The starting design is a nanobody of 121 residues, modelled against dihydrodipicolinate reductase from Pseudomonadota.

Target sequence: MRRIALAAMMMPAMAFAESWLPLTGDEVRSALEARTLIYDNGARQEFLPSGRTLYSAGEDSWGYWRVEGDRYCSTWPPSDLWACYALERSGDKLRFVGASGDVIQGVYAE

Starting nanobody: QVQLVESGGGLVQPGGSLRLSCAASGFSVGTSLMTWVRQAPGKGPEWIATIDRLGATHYADSTKGRFTISRDNAKNTLYLQMTSLKPEDTALYYCARVLLGEEEEEPNEYRGPGTQVTVSS

Structure prediction before any mutation:
Amino acid sequence: MRRIALAAMMMPAMAFAESWLPLTGDEVRSALEARTLIYDNGARQEFLPSGRTLYSAGEDSWGYWRVEGDRYCSTWPPSDLWACYALERSGDKLRFVGASGDVIQGVYAE
Amino acid sequence: QVQLVESGGGLVQPGGSLRLSCAASGFSVGTSLMTWVRQAPGKGPEWIATIDRLGATHYADSTKGRFTISRDNAKNTLYLQMTSLKPEDTALYYCARVLLGEEEEEPNEYRGPGTQVTVSS
Repeated sequence: MRRIALAAMMMPAMAFAESWLPLTGDEVRSALEARTLIYDNGARQEFLPSGRTLYSAGEDSWGYWRVEGDRYCSTWPPSDLWACYALERSGDKLRFVGASGDVIQGVYAE
Repeated sequence: QVQLVESGGGLVQPGGSLRLSCAASGFSVGTSLMTWVRQAPGKGPEWIATIDRLGATHYADSTKGRFTISRDNAKNTLYLQMTSLKPEDTALYYCARVLLGEEEEEPNEYRGPGTQVTVSS
């Protein structure tokens, strides 16, 4: 079995080819502000226009978020250090890409 | 019930390495803000490293470049890899889960009993 999927009207290879497109700063803000995501691990996160953000996974935890350049950044008290992530989209999926290449993805809570 | 149990401490010579573990139950390390903190005898607690819910890491200047925080979500375990250990790294090391509730002024900290690290020539 050399290849089971043929891109010339054959479909299995197309299932491997998800395209993740990076978002720019305005797109990052539009993707998050006043929205709620549900992550693959079951957690929720709401991004308020005020710059507050609520992460919920059994218990709630509040932090702060902002857009810097083309990145989403957040800080979670008592830490005052900001962590920044690139955002990428594939269809109705959104993912955060960390500095180490780790990714967390989710969908909108609708 | 939230529980954190640290392990992997011990006696090590200067320049040595240790890997600390923090086994969690009652919550997921992958959805939590997790930290390592140490406390030497007669001193206040000193923050060492943090890993956030999306995987970003931060380190105190005193240990930057020598210590690495990581986690294994499948094992629900947090780690601290320590290298190039010095006598001044001697302390009780514990992991903590930190939450800030909307109505609270101070973050809640849930910690384990800690594991002793002793660096002695």

Every structure and binding effect described here is computed, not measured. Residues are numbered sequentially along each chain, without an antibody numbering scheme, and all mutations are in the binder.

In CDR1, T31 rests against target Y55 and A57, and L33 against target W76. CDR2 sets L54 on a hydrophobic patch formed by target Y85, F96 and I104. In CDR3, L100 makes a main-chain hydrogen bond with target W62, and R97 forms a salt bridge with target E59.

The first variant combines R53P and N108K. R53 lies against target Y55 and hydrogen-bonds to target S61, while N108, in CDR3, has no lasting contact. The variant ranks worse than the start and cannot be placed reliably on the target. Proline may remove useful contacts or strain CDR2, but its effect cannot be separated from that of N108K.

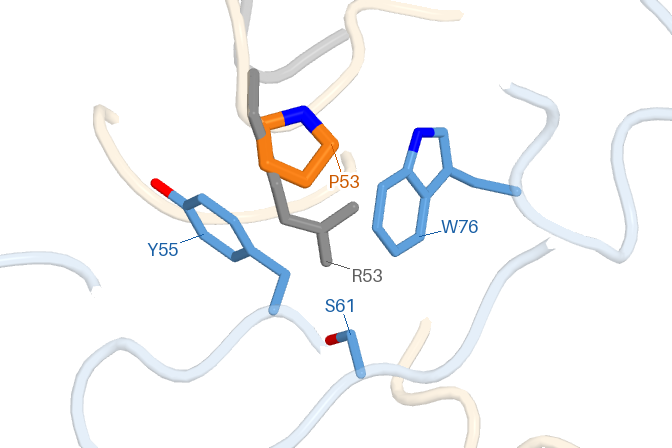
R53P near target Y55, S61 and W76, with the old side chain gray, the new one orange and target residues blue. Each close-up shows one of several predicted models, with close polar atoms joined by dashes; a bond that most other predictions lack is treated as absent in the text.

A56Y changes a CDR2 alanine whose backbone hydrogen-bonds to target Y85. The mutation is predicted to impair binding. No dependable pose emerges, so the idea that tyrosine is too bulky for such a close approach remains an inference.

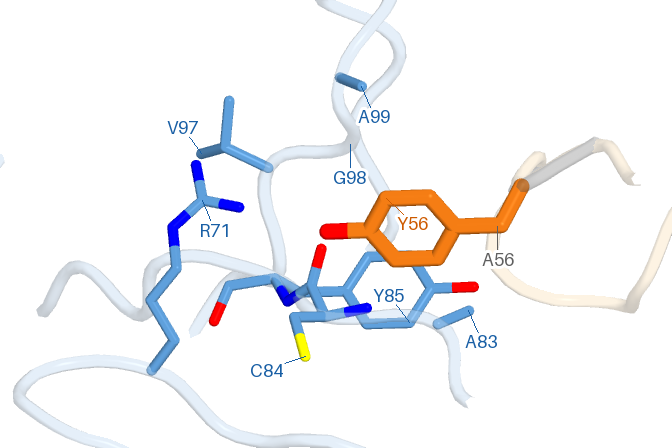
A56Y, overlaid on the earlier design's pose, near target A83, C84 and Y85.

Again from the starting design, R53M is paired with L100I. R53 touches target Y55 and S61; L100 bonds through its backbone to target S61 and W62 and leans on W62 and P77. The pair ranks far better and becomes the best design so far.

M53 lies against target Y55 and W76, while I100 keeps the main-chain bond to target W62 and the contact with P77. Binder L54 now reaches target Y39, and the backbone of binder E102 bonds to target R52, although the R97 salt bridge and the contact of binder V98 with target P78 disappear. A flexible, nonpolar methionine plausibly suits these aromatic rings better than arginine does, but either mutation could contribute.

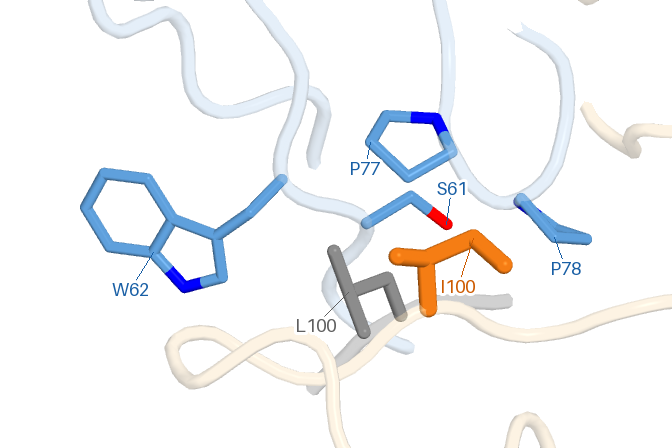
L100I beside target S61, W62, P77 and P78.

On this background, L33Y replaces a CDR1 leucine that now only grazes target W76. The ranking is about the same, and leucine stays. Tyrosine meets W76 more fully, so added contact alone does not guarantee a predicted gain.

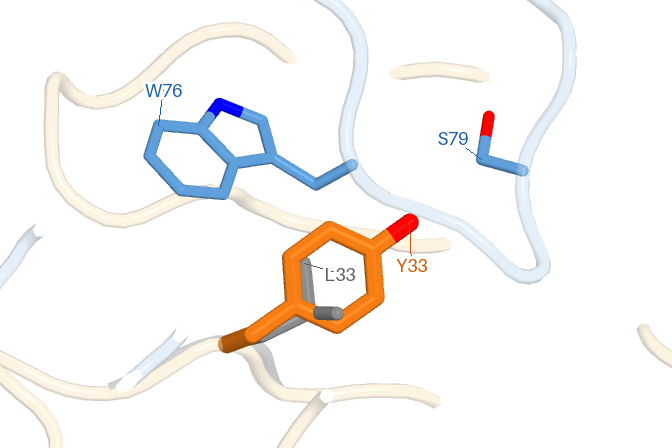
L33Y beside target W76 and S79.

D52M and H58Y both alter CDR2. Binder D52 touches target W76 and hydrogen-bonds to target Y85; H58 rests on target L81 and A83 and bonds to the backbone of target W82. Together they are expected to hurt binding greatly. Y58 preserves the histidine's contacts, whereas M52 leaves its former partners for target L81 and A83. That move suggests position 52 as the source of the loss, without proving it.

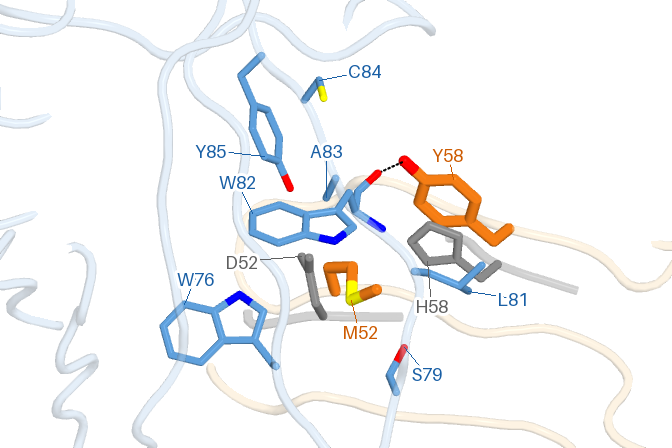
H58Y and D52M among target W76, L81, W82, A83 and Y85.

The next variant carries T31L and L54I. In the best design so far, T31 contacts target N41, Y55 and A57, and L54 contacts target Y39, Y85 and I104. It ranks far worse. L31 trades its packing against Y55 for a backbone hydrogen bond, and I54 no longer reaches Y39. Isoleucine branches close to the backbone and may fit the patch poorly, though the larger residue at 31 may also matter.

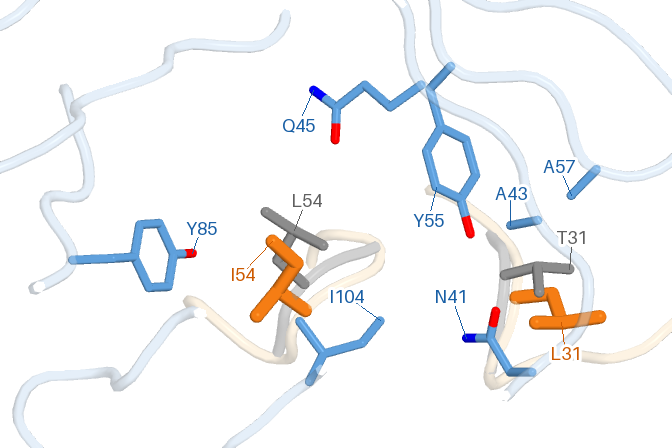
L54I and T31L with target N41, Y55, A57, Y85 and I104.

H58Y appears again, now with R97K. H58 engages target L81, A83 and the W82 backbone, while R97 only brushes target E59. Predicted binding is essentially unchanged, and neither mutation is kept. Y58 retains the nonpolar contacts but loses the hydrogen bond, and K97 forms a salt bridge with E59. The effects may cancel or both be small, which adds to the suspicion that D52M drove the earlier loss.

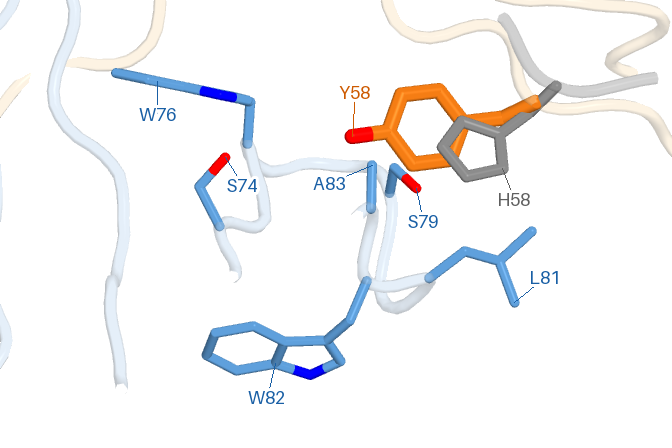
H58Y beside target L81, W82 and A83.

L54F alone changes the leucine lying on target Y39, Y85 and I104. It is predicted to improve binding and is carried forward. F54 keeps those partners and adds target F96, even as binder D52 loses its bond to target Y85 and binder P107 leaves target P78. A broad aromatic ring probably covers this largely aromatic patch more completely.

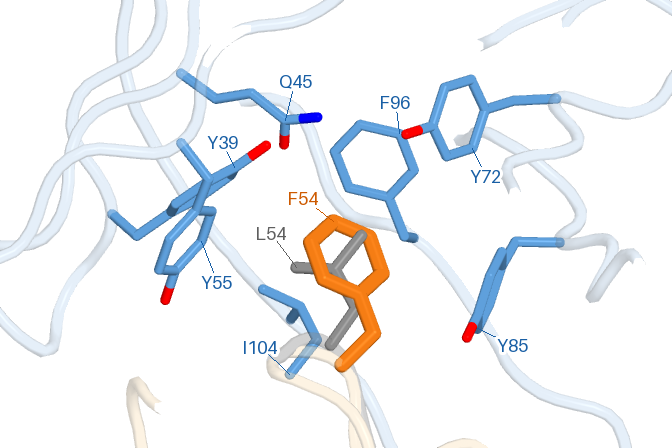
L54F among target Y39, Y85, F96 and I104.

With F54 in place, M53R is combined with E104D. M53 touches target Y55 and W76, while binder E104, in CDR3, hydrogen-bonds to target Y64 and lies against Y64 and P77. The result ranks far worse. R53 keeps the aromatic contacts and bonds to target S61, but D104 has no stable partner, and binder E102 loses its contacts as binder E103 pairs with target R52. Burying a charge at 53 and shortening the side chain at 104 are both possible costs.

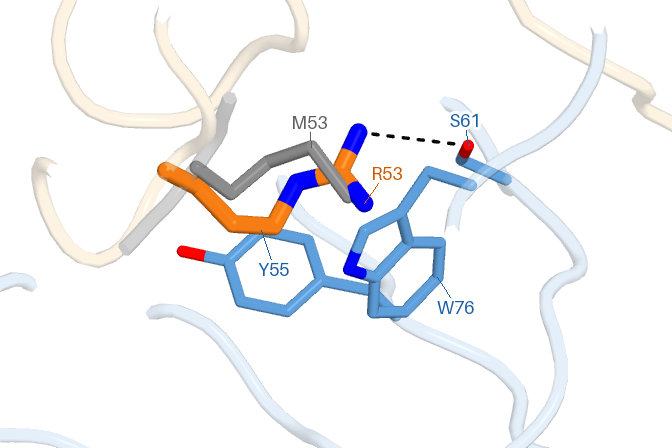
M53R beside target Y55, S61 and W76.

F54P replaces the ring that spans target Y39, Y85, F96 and I104. This mutation is expected to hurt severely, and it leaves the binder's placement uncertain. Proline probably cannot cover the patch, and it also constrains the CDR2 backbone.

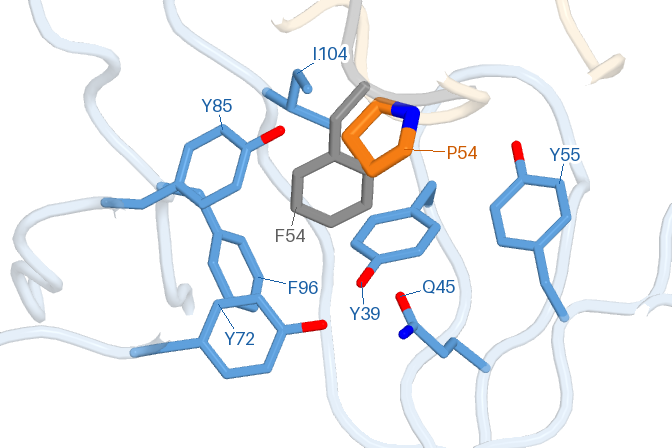
F54P among target Y39, Y85, F96 and I104.

D52E comes together with I100L, which restores the original leucine. Binder D52 touches target W76; I100 bonds to the main chain of target W62 and touches target P77 and P78. The variant ranks better, and both mutations enter the best design so far.

E52 still meets W76. L100 keeps the W62 bond and the P77 contact, regains the backbone bond to target S61 and lies against W62. The R97 salt bridge and the contact of P107 with target P78 return, while binder E104 leaves target Y64. CDR3 may be better seated, or the longer glutamate may fit better; this pair cannot distinguish the two.

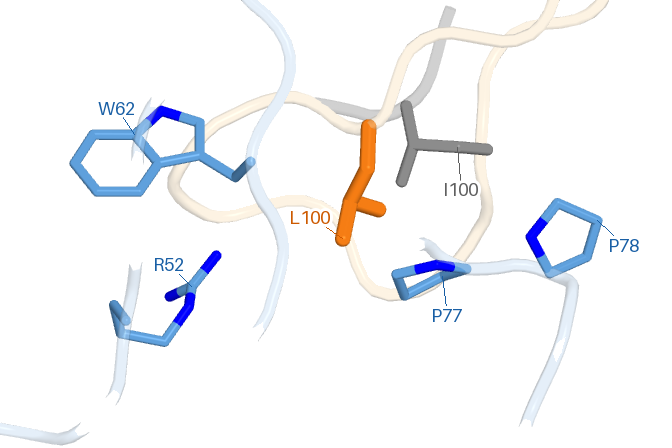
I100L beside target R52, W62, P77 and P78.

L33K and G101W follow. L33 rests on target W76, and G101, in CDR3, skims target R52 and W62. They are predicted to impair binding greatly. The binder shifts: K33 finds no lasting partner, W101 only grazes target N41, and binder E52 loses target W76. Lysine may be a poor neighbour for that ring, and tryptophan may not fit where glycine did.

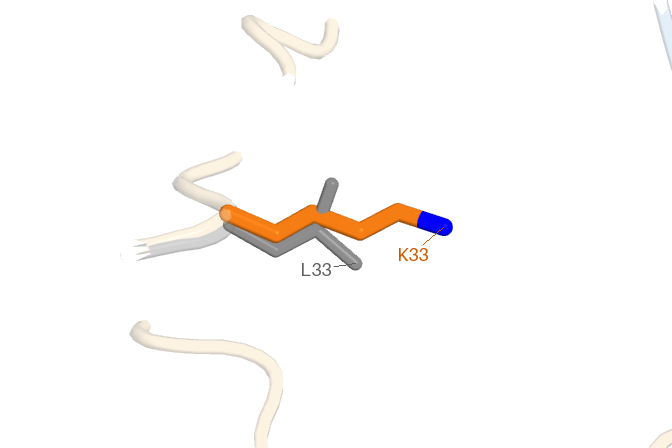
L33K, with the old binder overlaid on the new pose and no target residue near enough to draw.

Another variant joins M53F to L100I. M53 contacts target Y55 and W76, and L100 engages target S61, W62 and P77. It ranks about level with the best design so far and is not adopted. F53 keeps both aromatic partners and adds S61, while I100 retains the backbone bonds and adds W76. Elsewhere, binder E104 regains target Y64 but the R97 salt bridge goes. Both positions seem to tolerate another hydrophobic residue, at least in combination.

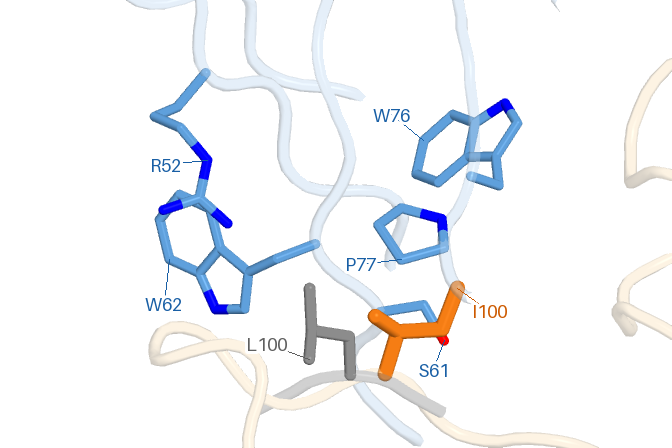
L100I beside target S61, W62, W76 and P77.

E52D and F54M change the glutamate on target W76 and the phenylalanine on target Y39, Y85, F96 and I104. The pair is expected to hurt. Both new residues keep the same partners, so the contacts do not explain the result.

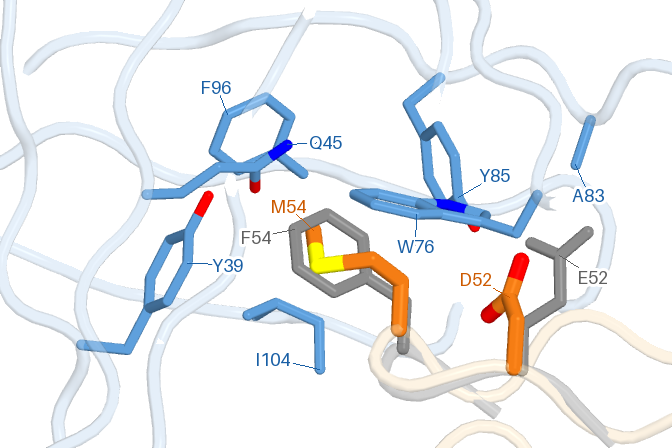
F54M and E52D among target Y39, W76, Y85, F96 and I104.

G30A is made alongside R97T. G30, in CDR1, lightly touches target N41, and R97 holds the salt bridge to target E59. This variant ranks far worse and has no reliable pose. Threonine cannot supply the charge, and alanine may restrict a turn that glycine allows. Because earlier designs rank well without the salt bridge, its loss alone is a doubtful explanation.

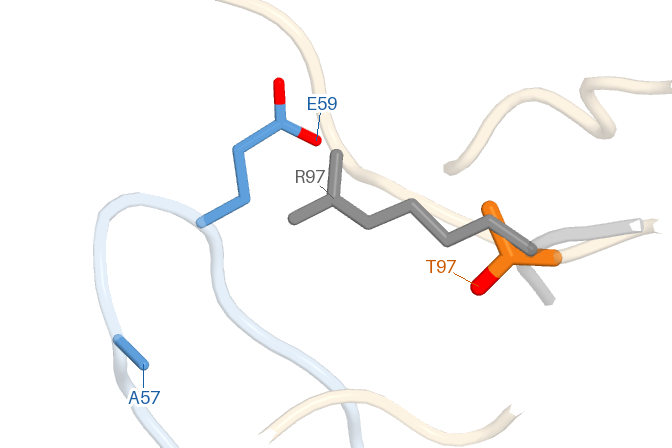
R97T, overlaid on the earlier design's pose, near target A57 and E59.

E52D is next paired with L99K. Binder E52 lies on target W76, and L99, in CDR3, on target E59. The combination is predicted to impair binding. D52 keeps W76, while K99 forms a salt bridge with E59 and touches target S61. The new charge pair may not repay the cost of shedding water, or the shorter acid at 52 may be responsible, since both variants carrying E52D rank worse.

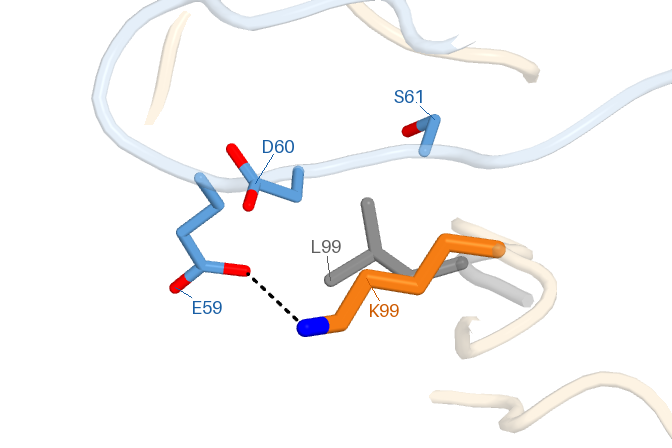
L99K beside target E59, D60 and S61.

E52W and E102F replace binder glutamates that rest against target W76 and W62, respectively. The ranking is far worse, and no trustworthy placement is found. The large rings may crowd the interface, but there are no contacts to confirm this.

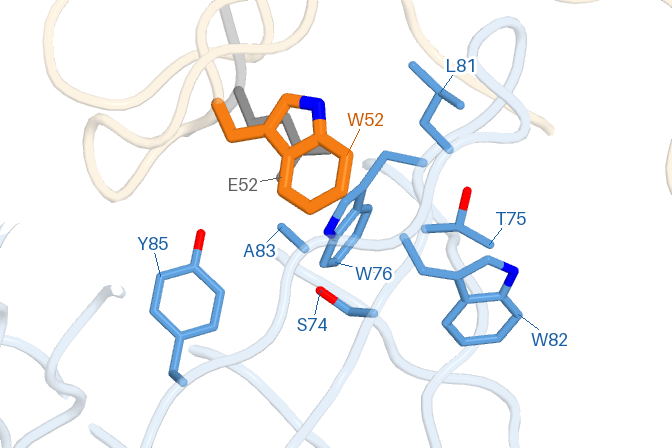
E52W near target W76, L81, A83 and Y85.

The best design overall carries D52E, R53M and L54F, all in CDR2, with leucine back at position 100. It ranks far better than the start, and its interface is predicted with confidence.

Final nanobody: QVQLVESGGGLVQPGGSLRLSCAASGFSVGTSLMTWVRQAPGKGPEWIATIEMFGATHYADSTKGRFTISRDNAKNTLYLQMTSLKPEDTALYYCARVLLGEEEEEPNEYRGPGTQVTVSS

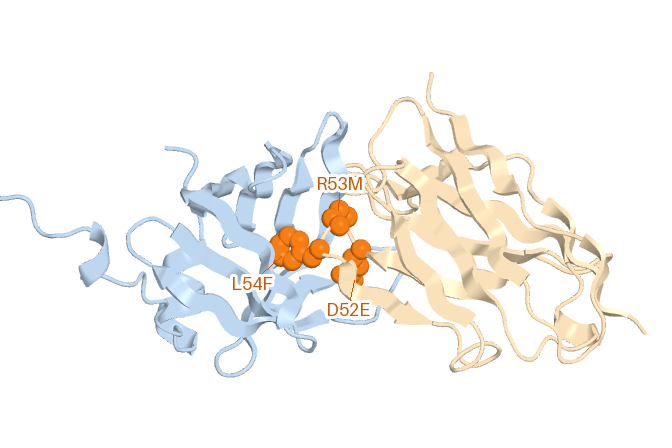
The final complex, with the target pale blue, the binder pale orange and side chains that differ from the start as orange spheres.

The predictions favor a binder that covers this target's aromatic surface with hydrophobic CDR2 side chains. The clearest case is phenylalanine at 54, against target Y39, Y85, F96 and I104, because that gain comes from a single mutation. Paired mutations suggest a sizeable nonpolar residue at 53, methionine or perhaps phenylalanine, against target Y55 and W76, and glutamate at 52 beside W76. In CDR3, leucine or isoleucine at 100 maintains the main-chain bond to target W62 and the contact with P77. Around this core, the predictions accept leucine or tyrosine at 33, histidine or tyrosine at 58, and a positive residue at 97 near target E59.

They disfavor proline at 54 and tyrosine at 56. With less certainty, because the mutations come in pairs, they also disfavor proline or arginine at 53, methionine or tryptophan at 52, lysine at 33, and replacing the glycines at 30 and 101. An extra salt bridge or hydrogen bond is no dependable sign of better predicted binding; the fit to the aromatic surface appears to be the better guide.